Editing an antibody Fv against a clostridial cupin domain-containing protein

Target, a cupin domain-containing protein from Clostridia: MIRRKDELTKVVGPIEGGKGNITRELLIEGDELKNQAKVFAKLSVPVGGSVGLHEHNKDYEVYYILSGKGEVLDGDKIVQVNEGDVVYAINTKHYIENIGDEELVFLAVIINL

Starting antibody Fv: VH: QVQLTESGPGLVAPSQSLSITCTVSGFSLASYFVHWVRQPPGKGLEWLVVILQDDTTFYNSALKSRLSISKDNSKSQVFLKMNSLQTDDTAMYYCARDSRMDYWGQGTTLTVSS VL: DIELTQSPATLSVTPGDSVSLSCRASQSVENQLHWYQQKSHESPRLLIKYADERESGIPSRFSGSGSGTDFTLSINSVETEDFGMYFCQQNYDMPFTFGGGTKLEIK

The site comprises target strand residues E71, L73, K77, I78, V79, Q80, Y95 and E97 and loop residues G17, K19, L53, K69, G75, D76, K93 and I99. Antibody positions are numbered sequentially along each chain, and those not labeled heavy-chain or light-chain below are the target's unless they are being edited. All structures, and the outcomes drawn from them, are computed rather than measured. The starting Fv is the first lead.

1. Heavy-chain F to L at position 58, in CDR-H2, is predicted to be very harmful. F58 lies against target D76, and with leucine the antibody has no reliable modeled placement. The broad aromatic ring probably supports this loop in a way that a smaller, branched side chain cannot.

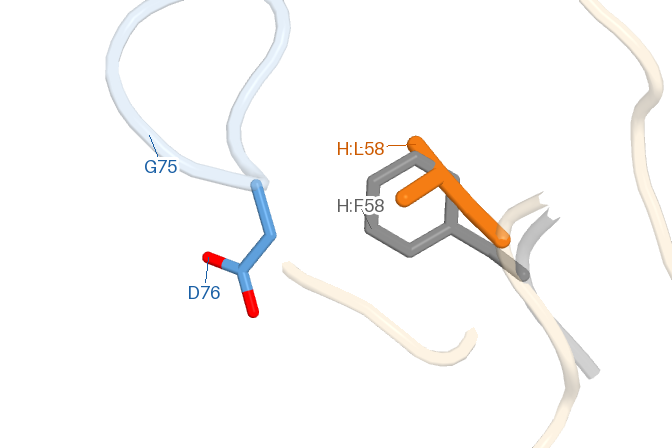
Heavy-chain F to L at position 58 beside G75 and D76, with the old side chain gray, the new one orange and target residues blue. Dashes in these pictures mark polar contacts in a single prediction; a bond that most other predictions lack is treated as absent in the text.

2. Heavy-chain S to D at position 31 (CDR-H1), together with light-chain M to K at position 94 (CDR-L3), is disfavored by the calculation. D31 gives up serine's hydrogen bond to the target G17 backbone and rests on K19, while heavy-chain D98 loses its salt bridge to K19. Light-chain K94 forms a salt bridge with D76 but loses the backbone hydrogen bond to it. The new charge pair may not repay these losses, though neither edit is tested alone.

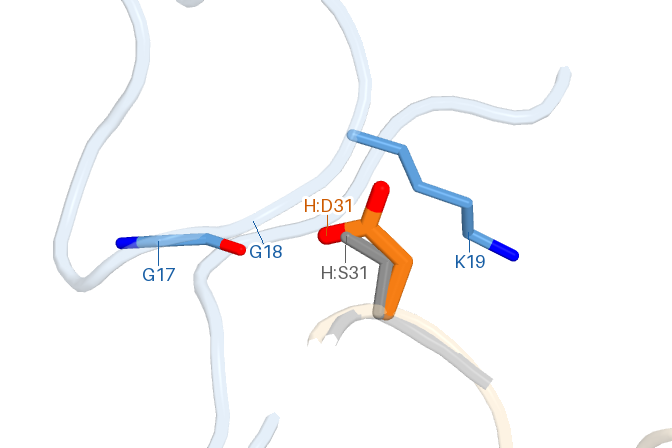
Heavy-chain S to D at position 31, near target G17, G18 and K19.

3. Heavy-chain R to E at position 100 (CDR-H3) and light-chain Y to F at position 50 (CDR-L2) are strongly disfavored as a pair. In the current lead, R100 forms salt bridges with target E71 and E97, and Y50 hydrogen-bonds to E71 and touches I99. The variant's placement is uncertain. Plausibly, glutamate is repelled by this acidic patch, and phenylalanine lacks the hydroxyl that engages it.

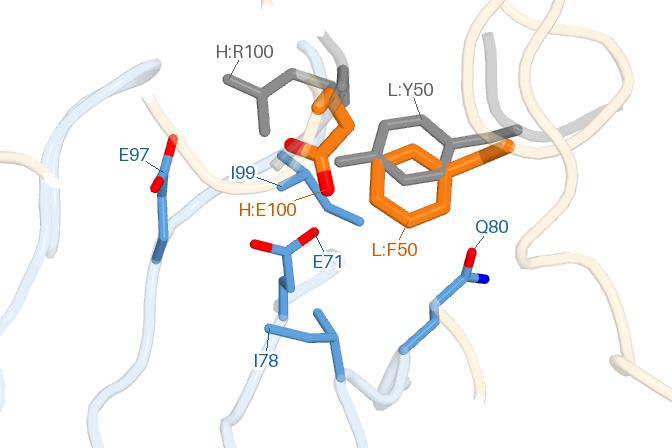
Heavy-chain R to E at position 100 and light-chain Y to F at position 50, with target E71, E97 and I99.

4. Three light-chain edits, N to L at position 31 and Q to L at position 32 in CDR-L1, plus Y to F at position 50, are predicted to do severe harm. N31 only grazes target Q80, but Q32 hydrogen-bonds to E71, Q80 and the I78 backbone, and Y50 to E71. No dependable complex emerges. Removing all these polar groups at once may leave E71 and Q80 short of partners.

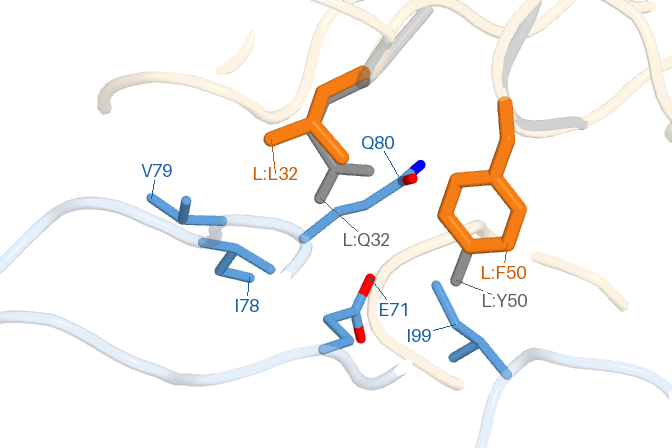
Light-chain Q to L at position 32 and Y to F at position 50, overlaid on the earlier design's pose near target E71, I78 and Q80.

5. Light-chain D to L at position 93, in CDR-L3, is predicted to be helpful. Aspartate forms a salt bridge with target K77 but also sits close to the negative D76. Leucine packs against both, so relief from repulsion and added nonpolar contact appear to outweigh the lost bridge. This variant becomes the current lead.

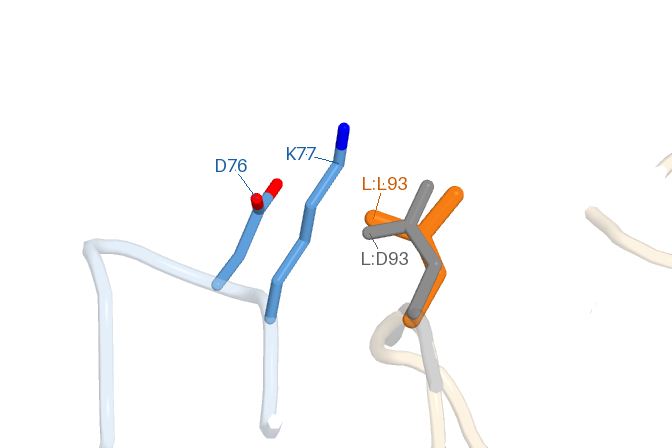
Light-chain D to L at position 93, beside target D76 and K77.

6. This variant combines heavy-chain Y to G at position 32 (CDR-H1) with light-chain Y to L at position 50 and L to I at position 93, and the calculation heavily disfavors it. Heavy-chain G32 no longer reaches target K19. Light-chain L50 keeps I99 but loses the hydrogen bond to E71, as does the unedited light-chain Q32. Since I93 keeps leucine's contacts, the tyrosine replacements are the likelier cause.

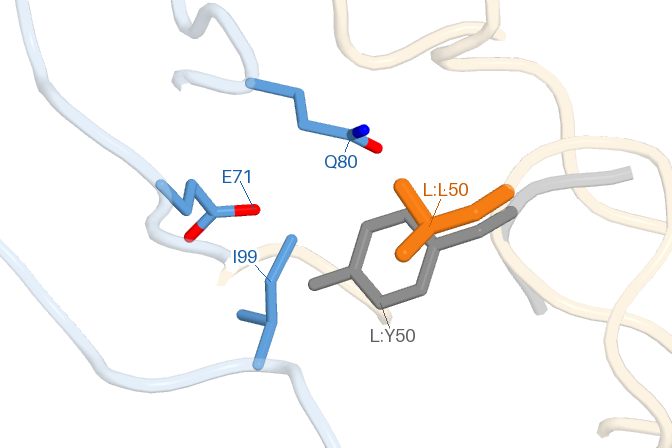
Light-chain Y to L at position 50, with target E71, Q80 and I99.

7. The light-chain edits Q to M at position 32, N to G at position 91 (CDR-L3) and M to F at position 94 are favored by the calculation. M32 trades glutamine's hydrogen bonds for packing on target E71 and I78, while light-chain N31 gains a hydrogen bond to Q80. F94 keeps the backbone bond to D76 and extends to I78; position 91 makes little contact either way. Nonpolar coverage of I78 may explain the gain, but the credit is shared. All three edits enter the current lead.

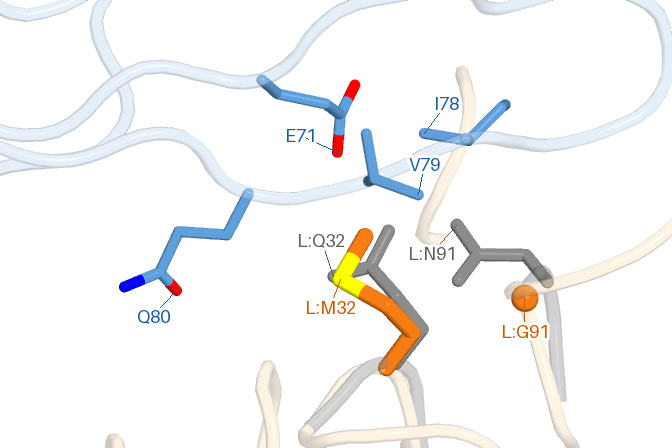
Light-chain Q to M at position 32 and N to G at position 91, near target E71, I78, V79 and Q80.

8. Heavy-chain S to T at position 31 is predicted to be harmless, without benefit. Threonine loses the hydrogen bond to the target G17 backbone and just brushes G17, G18 and K19. That bond seems dispensable, and the current lead stands.

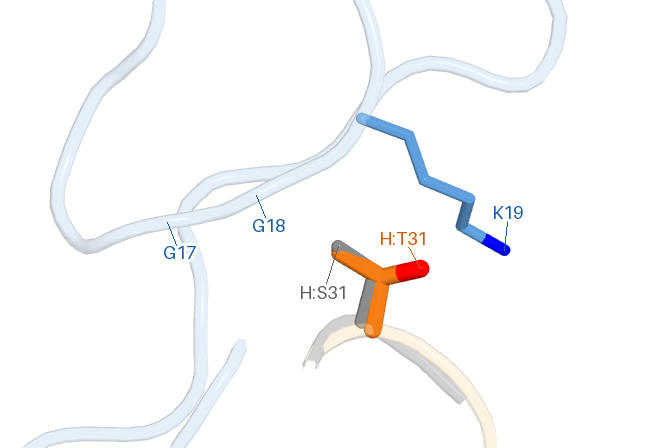
Heavy-chain S to T at position 31, beside target G17, G18 and K19.

9. For heavy-chain S to L at position 99, in CDR-H3, the calculation shows no clear preference. Serine's hydrogen bond to target E71 gives way to faint contact with E71, I78 and Y95. Packing changes elsewhere, including heavy-chain Q53 meeting L53, may compensate. Serine stays.

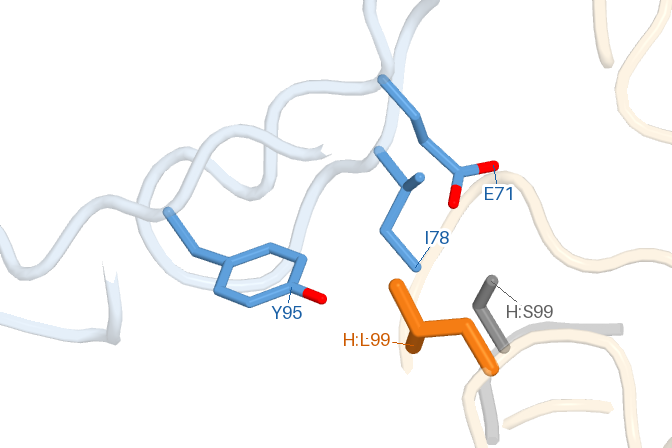
Heavy-chain S to L at position 99, with target E71, I78 and Y95.

10. Light-chain F to M at position 96, in CDR-L3, comes out neutral. Both side chains only skim target I78, which probably leaves little to gain or lose. The edit is not carried forward.

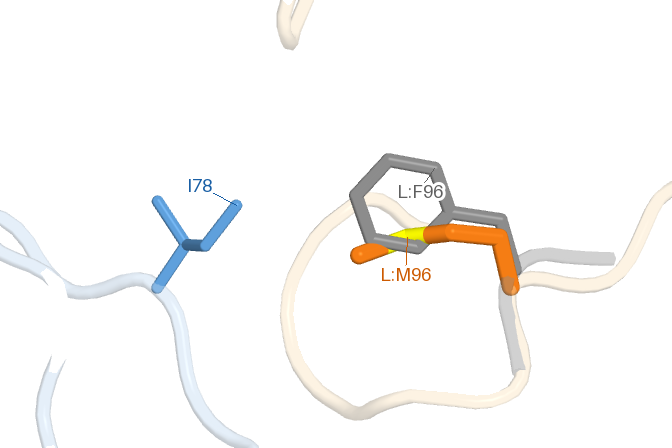
Light-chain F to M at position 96, near target I78.

11. Light-chain F to Y at position 94 is predicted to be harmful. Tyrosine retains the backbone bond to target D76 and the packing on D76 and I78. Heavy-chain F33 loses contact with I78, but that also happens without penalty in variant 9. The contacts do not explain the result; one possibility is that the added hydroxyl is poorly accommodated.

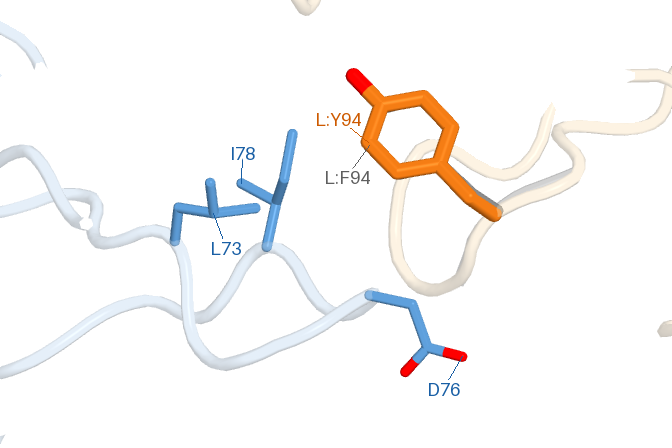
Light-chain F to Y at position 94, with target L73, D76 and I78.

12. Heavy-chain T to W at position 56 (CDR-H2), with light-chain E to K at position 30 (CDR-L1) and M to G at position 32, is predicted to be highly harmful. W56 replaces a hydrogen bond to target K93 with packing on L53, L73 and K93. Light-chain K30 loses a marginal contact with V79, and G32 gives up E71 and I78. The antibody shifts, and light-chain Y92 leaves V79. Added bulk on one side and a gap on the other could both contribute.

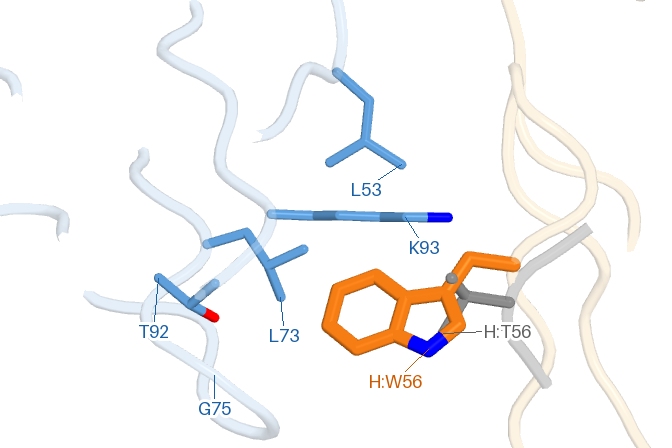
Heavy-chain T to W at position 56, near target L53, L73 and K93.

13. Light-chain Y to F at position 92, in CDR-L3, makes no appreciable difference to the prediction. Either ring lies on target K77 and V79, and the backbone hydrogen bond with I78 persists, so the hydroxyl appears unnecessary. The current lead keeps tyrosine.

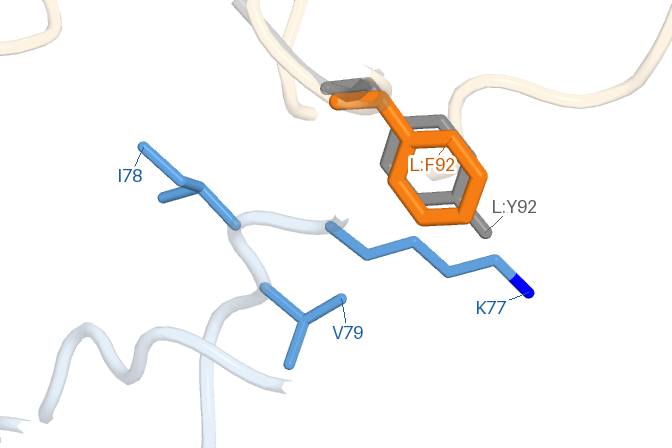
Light-chain Y to F at position 92, beside target K77, I78 and V79.

14. Heavy-chain L to V at position 29 (CDR-H1), S to T at position 31 and T to S at position 56 are together predicted to be harmless, though no improvement. Position 29 has no stable target contact. T31 and S56 lose the hydrogen bonds to G17 and K93, suggesting that neither bond is essential. None is retained.

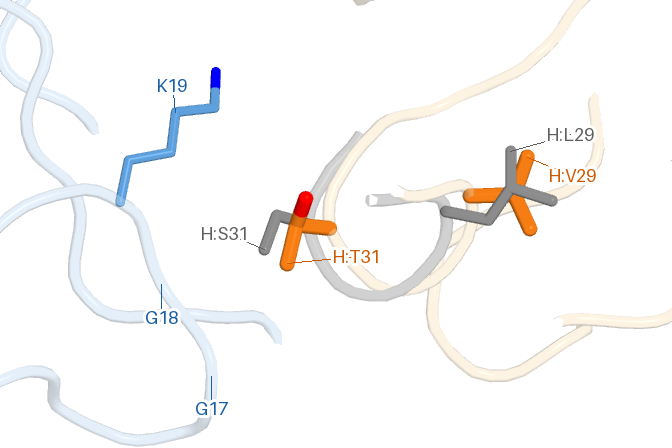
Heavy-chain S to T at position 31 and L to V at position 29, with target G17, G18 and K19.

15. Heavy-chain F to M at position 33 (CDR-H1) and D to G at position 55 (CDR-H2) are jointly predicted to be helpful. M33 keeps target Y95 but releases I78, and position 55 makes no lasting contact in either form. Light-chain N31 gains packing on Q80, while the heavy-chain S31 bond to G17 and D98 bridge to K19 disappear. These changes do not readily account for the gain, which might reflect more flexible loops. This variant becomes the current lead.

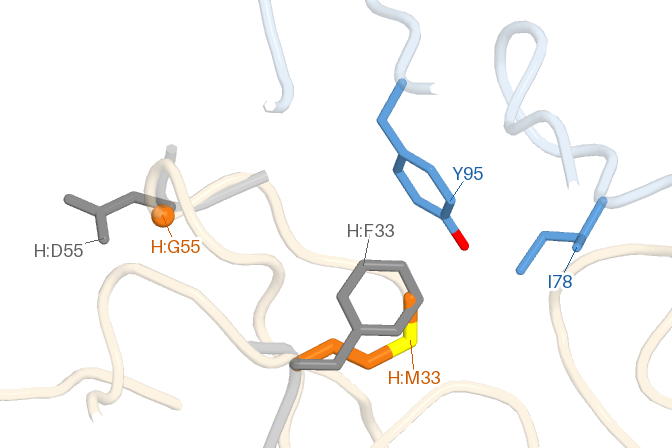
Heavy-chain F to M at position 33 and D to G at position 55, with target I78 and Y95.

16. Heavy-chain A to S at position 30 (CDR-H1) and Y to N at position 32 are neither favored nor disfavored. Position 30 still grazes target G17. N32 hydrogen-bonds to K19 where tyrosine packs against it, and the heavy-chain D98 bridge to K19 returns. The exchange appears even, and the current lead is unchanged.

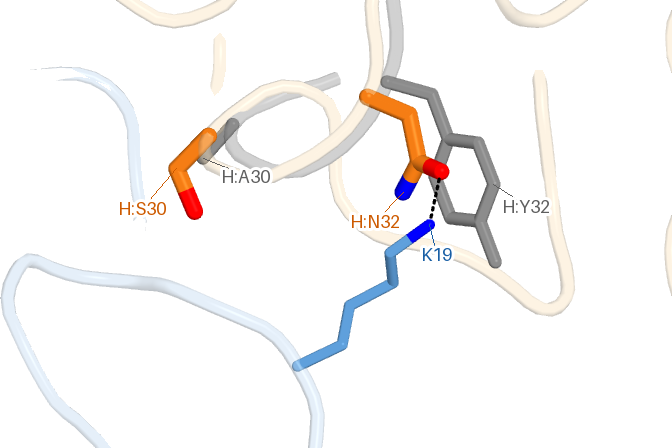
Heavy-chain Y to N at position 32 and A to S at position 30, near target K19.

The best design is variant 15, carrying the edits of variants 5, 7 and 15. The calculation favors it far above the start and models its interface with confidence.

Final Fv: VH: QVQLTESGPGLVAPSQSLSITCTVSGFSLASYMVHWVRQPPGKGLEWLVVILQDGTTFYNSALKSRLSISKDNSKSQVFLKMNSLQTDDTAMYYCARDSRMDYWGQGTTLTVSS VL: DIELTQSPATLSVTPGDSVSLSCRASQSVENMLHWYQQKSHESPRLLIKYADERESGIPSRFSGSGSGTDFTLSINSVETEDFGMYFCQQGYLFPFTFGGGTKLEIK

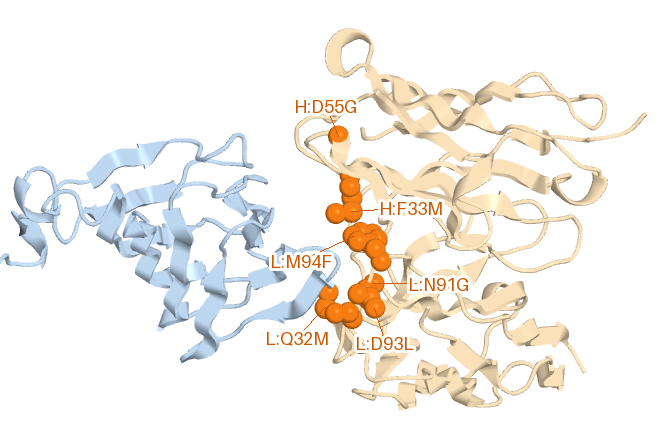
The whole final complex, with the target pale blue, the antibody pale orange and side chains differing from the start as orange spheres.

The predictions favor nonpolar coverage of target D76 through V79, anchored by backbone hydrogen bonds from light-chain positions 92 and 94. They support an aromatic ring at light-chain 92, leucine over aspartate at 93, phenylalanine over tyrosine at 94 and phenylalanine over leucine at heavy-chain 58. Methionines at light-chain 32 and heavy-chain 33 cover I78 and Y95 respectively, though each arrives with other edits.

Around this core, the modeled interface keeps polar partners: light-chain Y50 for E71, N31 for Q80 and E53 for K69, and heavy-chain R100 for E97 and D54 for K93. Every variant replacing Y50 or R100 fares much worse, although none isolates either. Modest changes near G17 and K19 are often tolerated. The predictions argue against an acid beside D76 and, less certainly, against an acid facing E71 and E97, glycine at position 32 of either chain, or great bulk at heavy-chain 56.